# Mutating a nanobody against a VRR-NUC domain-containing protein

The site on this VRR-NUC domain-containing protein mixes acidic and nonpolar side chains. A binder must cover the nonpolar surface without stripping water from carboxylates to which it offers no partner. The binder here is a nanobody (VHH). All structures and binding effects described, however plausible, are computed predictions and not measurements.

Target sequence: MATPRRIPEWRLQHAAIKALFQARKEGMALRYAASMNAGLRSPRDRAIAKATGMAAGEPDLNIYLPKGRLLQIEYKTEDGELSSEQIDAHAEILDLGFPPVAVVVAKDEDDAANQTLKLVRQRIQDIQ

Starting nanobody: QVQLQESGGGLVQAGGSLRLSCAASGTIFDINWKGWYRQAPGKERELVASIRSTGKIKYADSVKGRFTISRDNAKNTVYLQMNSLKPEDTAVYYCAVLVSVLSKPRRYEVYWGQGTQVTVSS

In silico complex, binder last:
Amino acid sequence: MATPRRIPEWRLQHAAIKALFQARKEGMALRYAASMNAGLRSPRDRAIAKATGMAAGEPDLNIYLPKGRLLQIEYKTEDGELSSEQIDAHAEILDLGFPPVAVVVAKDEDDAANQTLKLVRQRIQDIQ
Amino acid sequence: QVQLQESGGGLVQAGGSLRLSCAASGTIFDINWKGWYRQAPGKERELVASIRSTGKIKYADSVKGRFTISRDNAKNTVYLQMNSLKPEDTAVYYCAVLVSVLSKPRRYEVYWGQGTQVTVSS
């Protein structure tokens, strides 16, 4: 039976961050920040995160672009599913009038990075 | 793939009414959210109204009391009844849906209609 070539979602996001870092270094006007720390937290740190507003289902990556534009990205492997919390968060973001969260389904790191940069270029040029 | 077909736009005098329809077709497992956006020339696209699968409804403040969103789940169709129209309502109206095309993996993505023009004259 063929073993799936499974790349964990954090590696997809990491590749995207490396590409964004390089794009900023080359002069692209953007700021990015991940919404969650993937590292282990002590019970105290988890409690503080919740108390200060860490929200279930928040998109993985927020990208701030010129003219007040926002691009939010959720990274998924080819068989990855959105959790109920992610689905609710995506719908709430739509209800608030923000652009849809982009779901980047990527087969590997290069695919994630390429799709991310494509979305950034499109959003910079869009008036939406 | 999912296709959205909007209809019901057109030219109307101020104070008039229009009803927009948006029918979703294609491969659809589930629709979690349906909404109407509008975009006037040179302006950002803005949410007008939305309805969740739960029945929860939201309206932009500028249309509240004048516009009514409704749905027909059997037909995968969402409606926008627009009453007491004003010239400020002139825009291209787009429907959007948050759809999973597969039961597994279940992933919701937004699909957009092509837009329908609404023009409100004085």

Residues are numbered sequentially along each chain, not by an antibody scheme. On the target, a helix presents I87, H90, A91 and L94 among the acidic D88, E92 and D95. Nearby lie a loop that includes E78 to L82, the loop residue P100, and the strand residues V103 and V105. Each trial mutates the best design so far, initially the starting nanobody.

## Trial 1: V110T

Binder V110, in CDR3, rests against target L94 and P100. Judged against the best design so far, V110T confers essentially no change in predicted binding and is not kept. Threonine retains the contact with P100 but loses L94. Its valine-like shape probably makes it an adequate substitute.

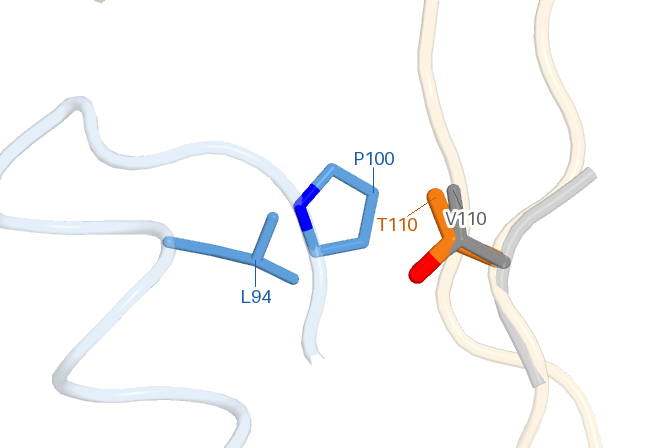
V110T beside target L94 and P100, with the old side chain gray, the new one orange and target residues blue. In every panel, a dashed line is a polar contact in that particular model; a bond that most other predictions lack is treated as absent in the text.

## Trial 2: R107W

Binder R107, in CDR3, touches target K76, G80 and V105 and hydrogen-bonds to the backbone of E78 and G80. Here R107W lowers predicted binding. The variant cannot be placed reliably on the target. A rigid indole presumably cannot reproduce the reach and hydrogen bonding of arginine along this loop.

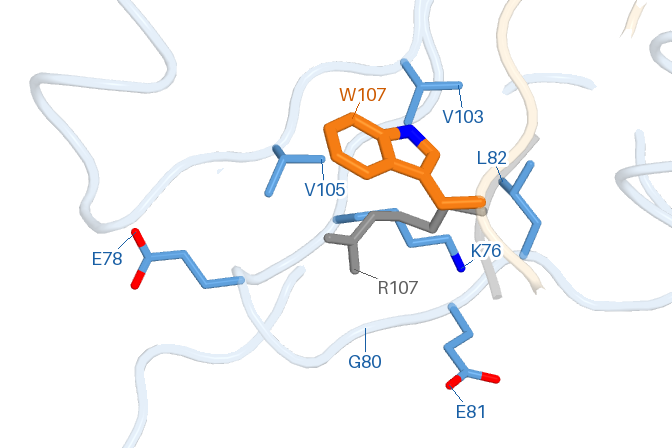
R107W with target K76, E78, G80 and V105.

## Trial 3: S50T

Binder S50, in CDR2, hydrogen-bonds to target D95. It seems that S50T, when placed in the best design so far, is unfavorable to modelled binding. The new contacts are uncertain. Threonine keeps a hydroxyl, so its added methyl may crowd the site or turn that hydroxyl away from the carboxylate.

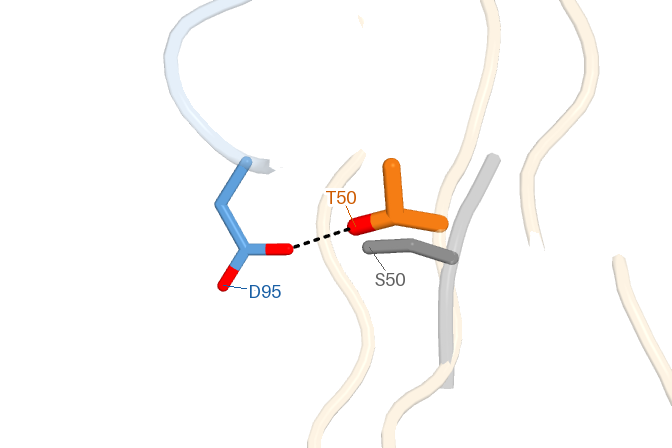
S50T beside target D95.

## Trial 4: S50D/L98M

These mutations replace binder S50, a partner of target D95, and CDR3 residue L98, which lies against target A91 and L94. Relative to the best design so far, S50D/L98M is predicted to bind worse. No dependable binding geometry emerges. Aspartate would likely repel D95, but its effect cannot be separated from that of the methionine.

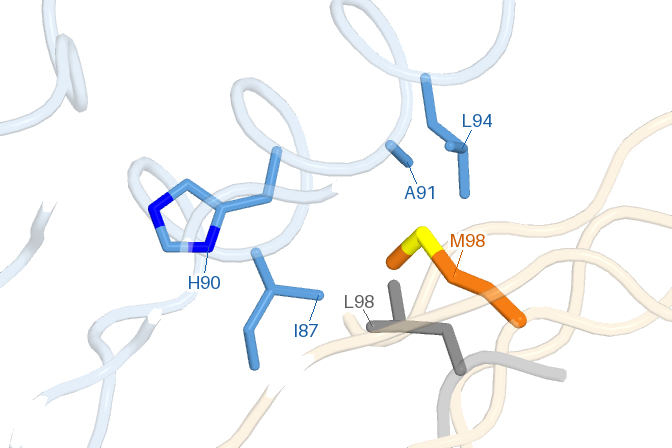
L98M with target I87, H90, A91 and L94.

## Trial 5: K104N/P105G

In the binder's CDR3, K104 only grazes target E81, while P105 sits against target D79 and E81. Judged against the best design so far, K104N/P105G confers diminished predicted binding. How the variant sits is unclear. Exchanging proline for glycine may loosen CDR3, and removing lysine may weaken attraction to the acidic target loop.

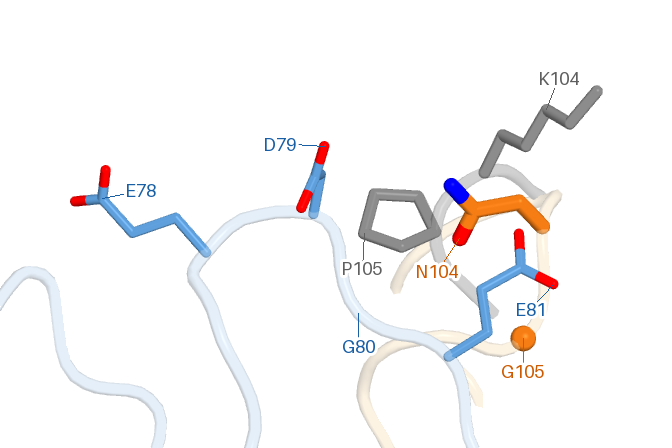
K104N/P105G overlaid on the earlier design's pose, with target E78, D79, G80 and E81.

## Trial 6: S50L

This mutation replaces the hydroxyl that binder S50 offers target D95 with a branched hydrocarbon. Here S50L sharply lowers predicted binding. Although the complex is not reliably modelled, leucine plausibly both crowds the carboxylate and denies it a hydrogen bond, which would explain a greater penalty than for threonine.

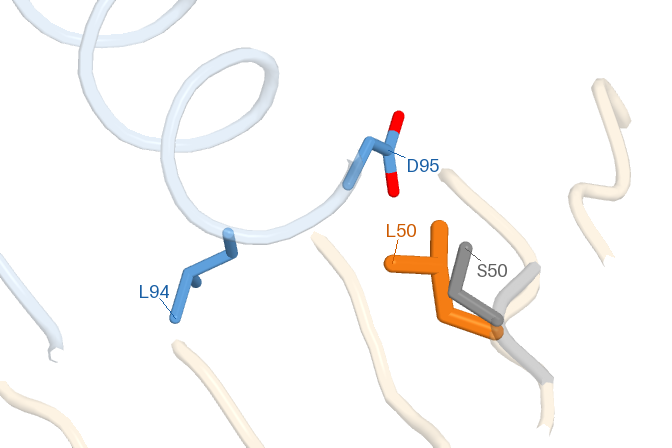
S50L overlaid on the earlier design's pose, with target L94 and D95.

## Trial 7: R52M/R107I

Binder R52, in CDR2, forms a salt bridge with target D88 and touches A91, while binder R107 holds the target backbone at E78 and G80. It seems that R52M/R107I is unfavorable to computed binding. Its placement remains unresolved. Both mutations remove positive charge and hydrogen-bond donors facing an acidic surface, and either could be responsible.

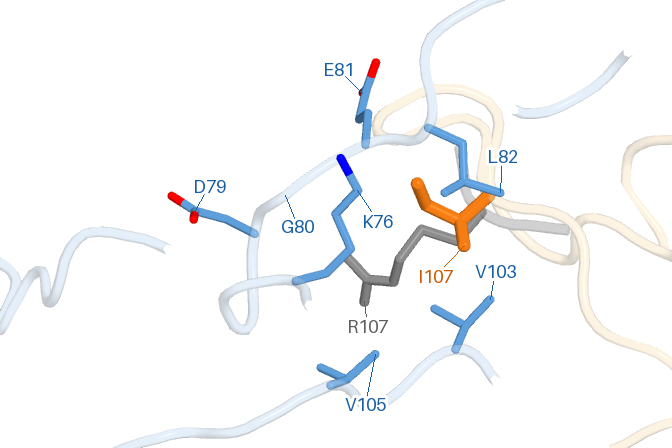
R107I overlaid on the earlier design's pose, with target K76, G80 and V105.

## Trial 8: Y108W

Binder Y108, in CDR3, leans on target I87. Relative to the best design so far, still the starting nanobody, Y108W is predicted to bind better and is carried forward. Tryptophan reaches target L82 as well as I87. Binder R106 now lies against target E81 but loses its backbone hydrogen bond with L82, and binder R107 packs less extensively. Nonpolar burial by the larger ring probably outweighs these losses.

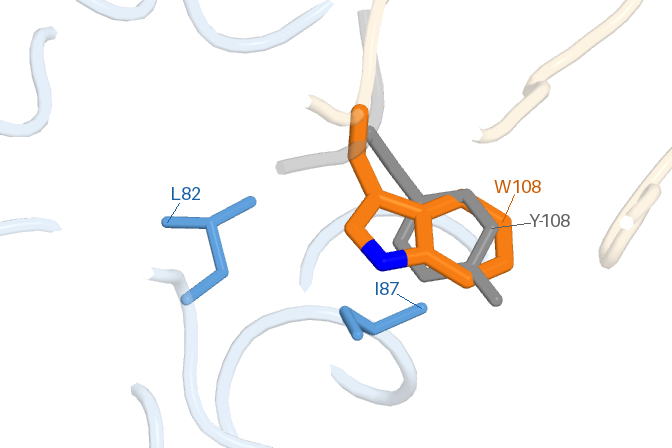
Y108W with target L82 and I87.

## Trial 9: R107Y/V110A

Binder R107 still bonds to the backbone of target E78 and G80 and touches V105, while binder V110 meets target P100. Judged against the best design so far, R107Y/V110A confers greatly diminished predicted binding. No trustworthy contacts can be assigned. Tyrosine may fail to replace arginine's hydrogen bonds, and alanine may be too short to cover P100.

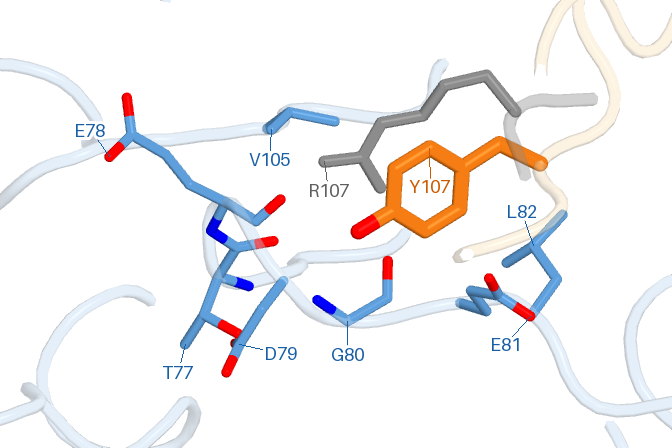
R107Y overlaid on the earlier design's pose, with target E78, G80 and V105.

## Trial 10: N32Y/W33Y

In CDR1, binder N32 touches target I87, and binder W33 covers target A91 and L94 while hydrogen-bonding to D95. Here N32Y/W33Y raises predicted binding, and both mutations are kept.

Y32 stays on target I87, and Y33 preserves the tryptophan's contacts while also pressing against target D95. The nanobody shifts, bringing its W108 onto target E81 and V103 and moving its P105 from target D79 and E81 to V105. Binder L98 leaves target A91. The gain may come from this overall reseating, and neither mutation can be credited alone.

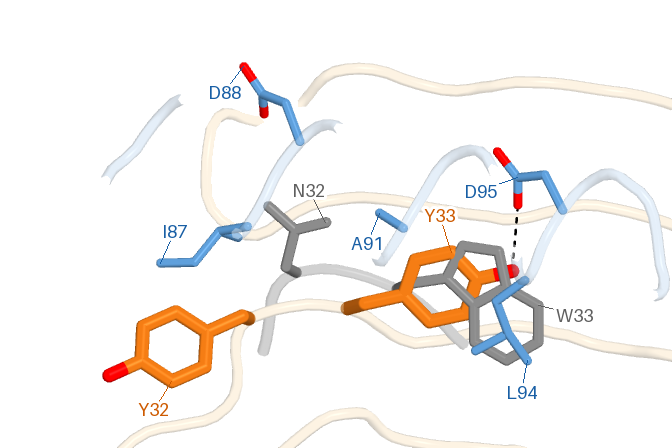
N32Y/W33Y with target I87, A91, L94 and D95.

## Trial 11: R52F

Binder R52 now forms salt bridges with target D88 and D95 and touches A91. It seems that R52F, when placed in the best design so far, is inconsequential for predicted binding, so arginine stays. Phenylalanine lies along target A91, E92 and D95. Binder K58 takes up a salt bridge with D95, and binder L98 regains A91. These contacts may offset the lost ion pairs.

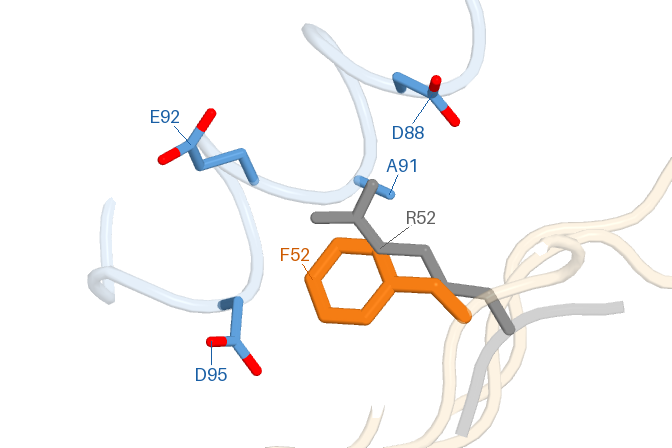
R52F with target D88, A91, E92 and D95.

## Trial 12: S50N/K58N

Both CDR2 residues meet target D95, S50 through a hydrogen bond and K58 through packing. Relative to the best design so far, S50N/K58N is expected to bind far worse. Each asparagine only brushes D95, and binder framework residue Y37 loses its hydrogen bond to the backbone of target L94. Polarity alone appears insufficient here without suitable length and geometry, though the two effects are not separated.

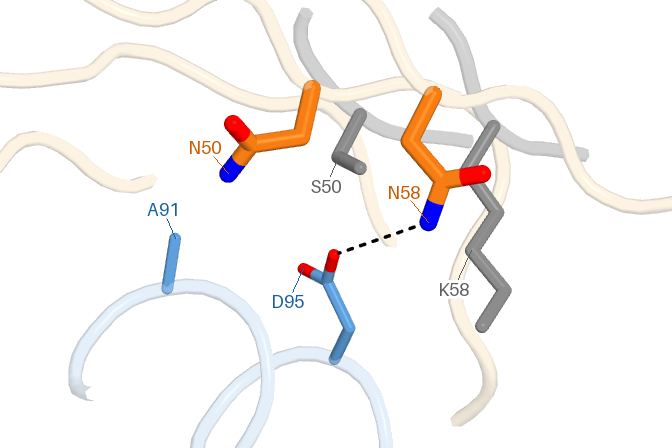
S50N/K58N with target A91 and D95.

## Trial 13: V110I

Binder V110 contacts target L94 and P100 at this stage. Judged against the best design so far, V110I confers no appreciable change in modelled binding and is not adopted. Isoleucine keeps the same partners, and binder L98 gains contact with L94. The position apparently has room for an extra carbon but gains little from it.

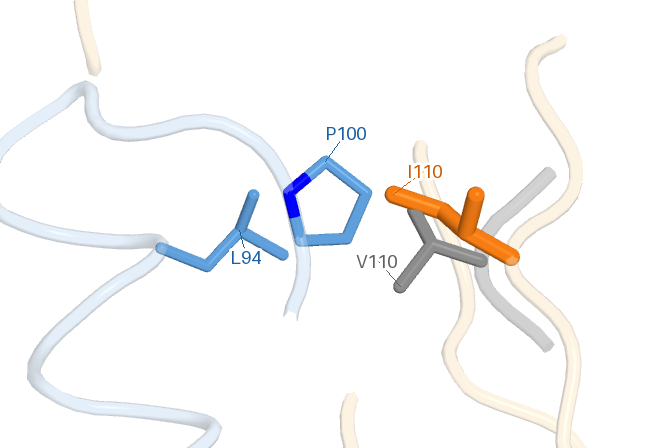
V110I with target L94 and P100.

## Trial 14: Y32W/W108Y

Binder Y32 touches target I87, while binder W108 nestles among target E81, L82, V103 and V105. Here Y32W/W108Y greatly lowers predicted binding. In a shifted pose, W32 still meets I87. Y108 keeps target L82 and V103 and hydrogen-bonds to H90, but loses E81 and V105.

Binder P105 and V110 also lose packing, whereas binder R106 and R107 gain hydrogen bonds to the target loop's backbone. Those bonds apparently do not make up for the lost packing, although a bulkier residue 32 may share the blame.

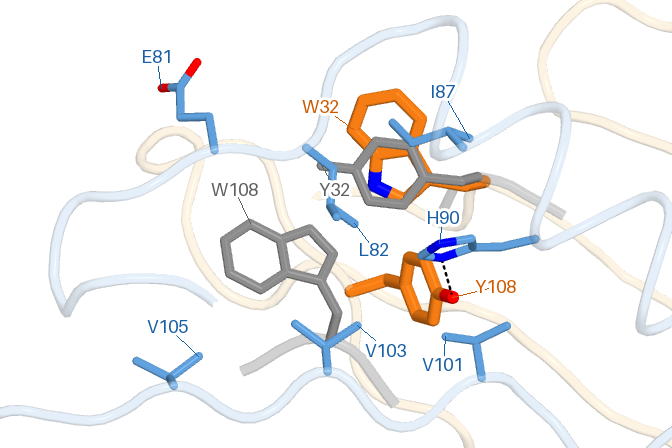
Y32W/W108Y with target E81, L82, I87, H90, V103 and V105.

## Trial 15: Y33H/W108Y

Binder Y33 covers target A91, L94 and D95 and hydrogen-bonds to D95, while binder W108 spans the target's loop and strand. It seems that Y33H/W108Y is unfavorable to predicted binding. H33 keeps the hydrogen bond but otherwise rests only on A91, and Y108 again bonds to target H90. As the pose shifts, binder Y37 trades the backbone of target L94 for D95, and binder P105 leaves target E78 and V105. The smaller rings probably fit this surface less well.

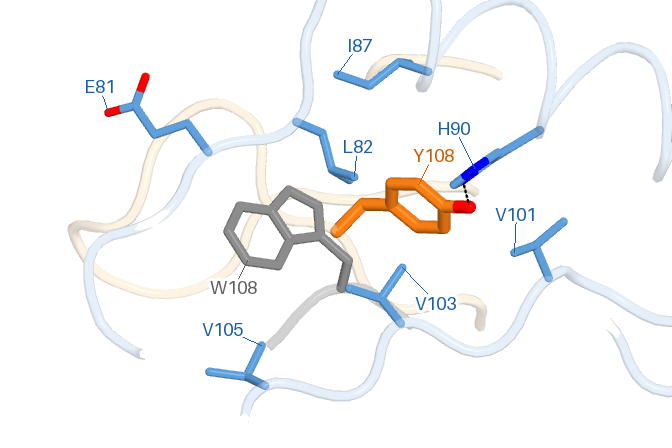
W108Y with target L82, I87, H90 and V103.

## Trial 16: L98F

Binder L98, in CDR3, now makes only glancing contact with target H90. Relative to the best design so far, L98F is predicted to bind better and is kept. Phenylalanine settles against target L82, I87 and H90, probably filling a space between loop and helix that leucine leaves open.

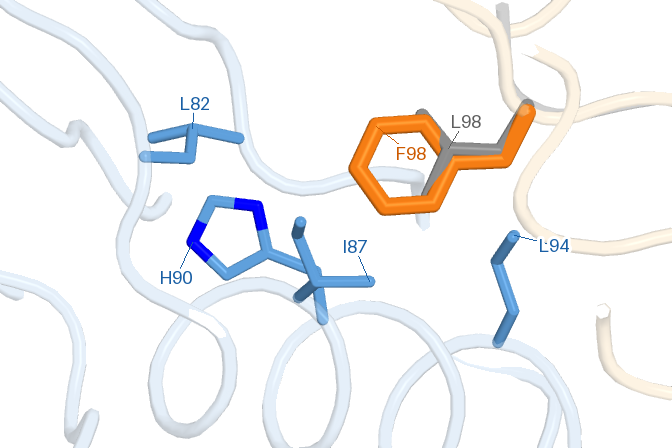
L98F with target L82, I87, H90 and L94.

## N32Y/W33Y/L98F/Y108W together

The best design overall carries N32Y/W33Y/L98F/Y108W. It is predicted to bind far better than the starting nanobody, and its interface is modelled with confidence.

Final nanobody: QVQLQESGGGLVQAGGSLRLSCAASGTIFDIYYKGWYRQAPGKERELVASIRSTGKIKYADSVKGRFTISRDNAKNTVYLQMNSLKPEDTAVYYCAVFVSVLSKPRRWEVYWGQGTQVTVSS

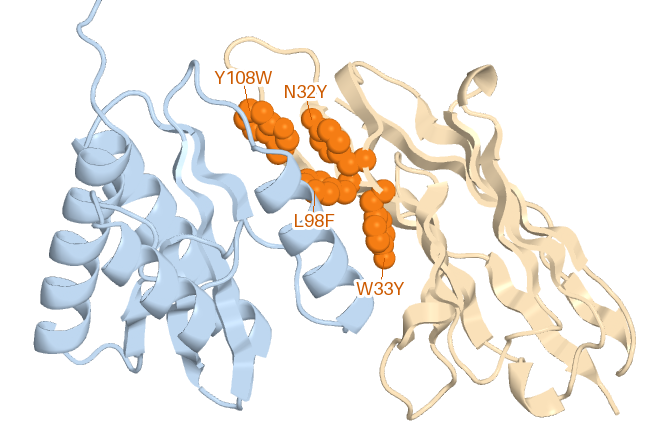
The whole final complex, with the target pale blue, the binder pale orange and the side chains of N32Y/W33Y/L98F/Y108W as orange spheres.

## What the predictions favor

The predictions favor aromatic side chains over the target's nonpolar surface. Binder F98 meets target L82, I87 and H90, and binder W108 covers target E81, L82, V103 and V105; each is supported by a single mutation. Binder Y32 and Y33, favored as a pair, line the target helix. Size alone is no guide, since that pair includes a change from tryptophan to tyrosine.

Around target D95, the favored arrangement is a small hydroxyl at binder position 50, accompanied by Y33, R52 and K58, with Y37 bonding to the neighboring target backbone. Binder position 52 also accepts phenylalanine, and position 110 accepts the beta-branched valine, threonine or isoleucine.

The predictions argue against larger or acidic residues at binder position 50, a return to tyrosine at 108, and the joint removal of K104 and P105. Every variant with an aromatic or aliphatic replacement for binder R107 also fares worse. Those trials precede the shift in pose, however, and R107 is not among the final contacts, where binder R106 forms a salt bridge with target E81.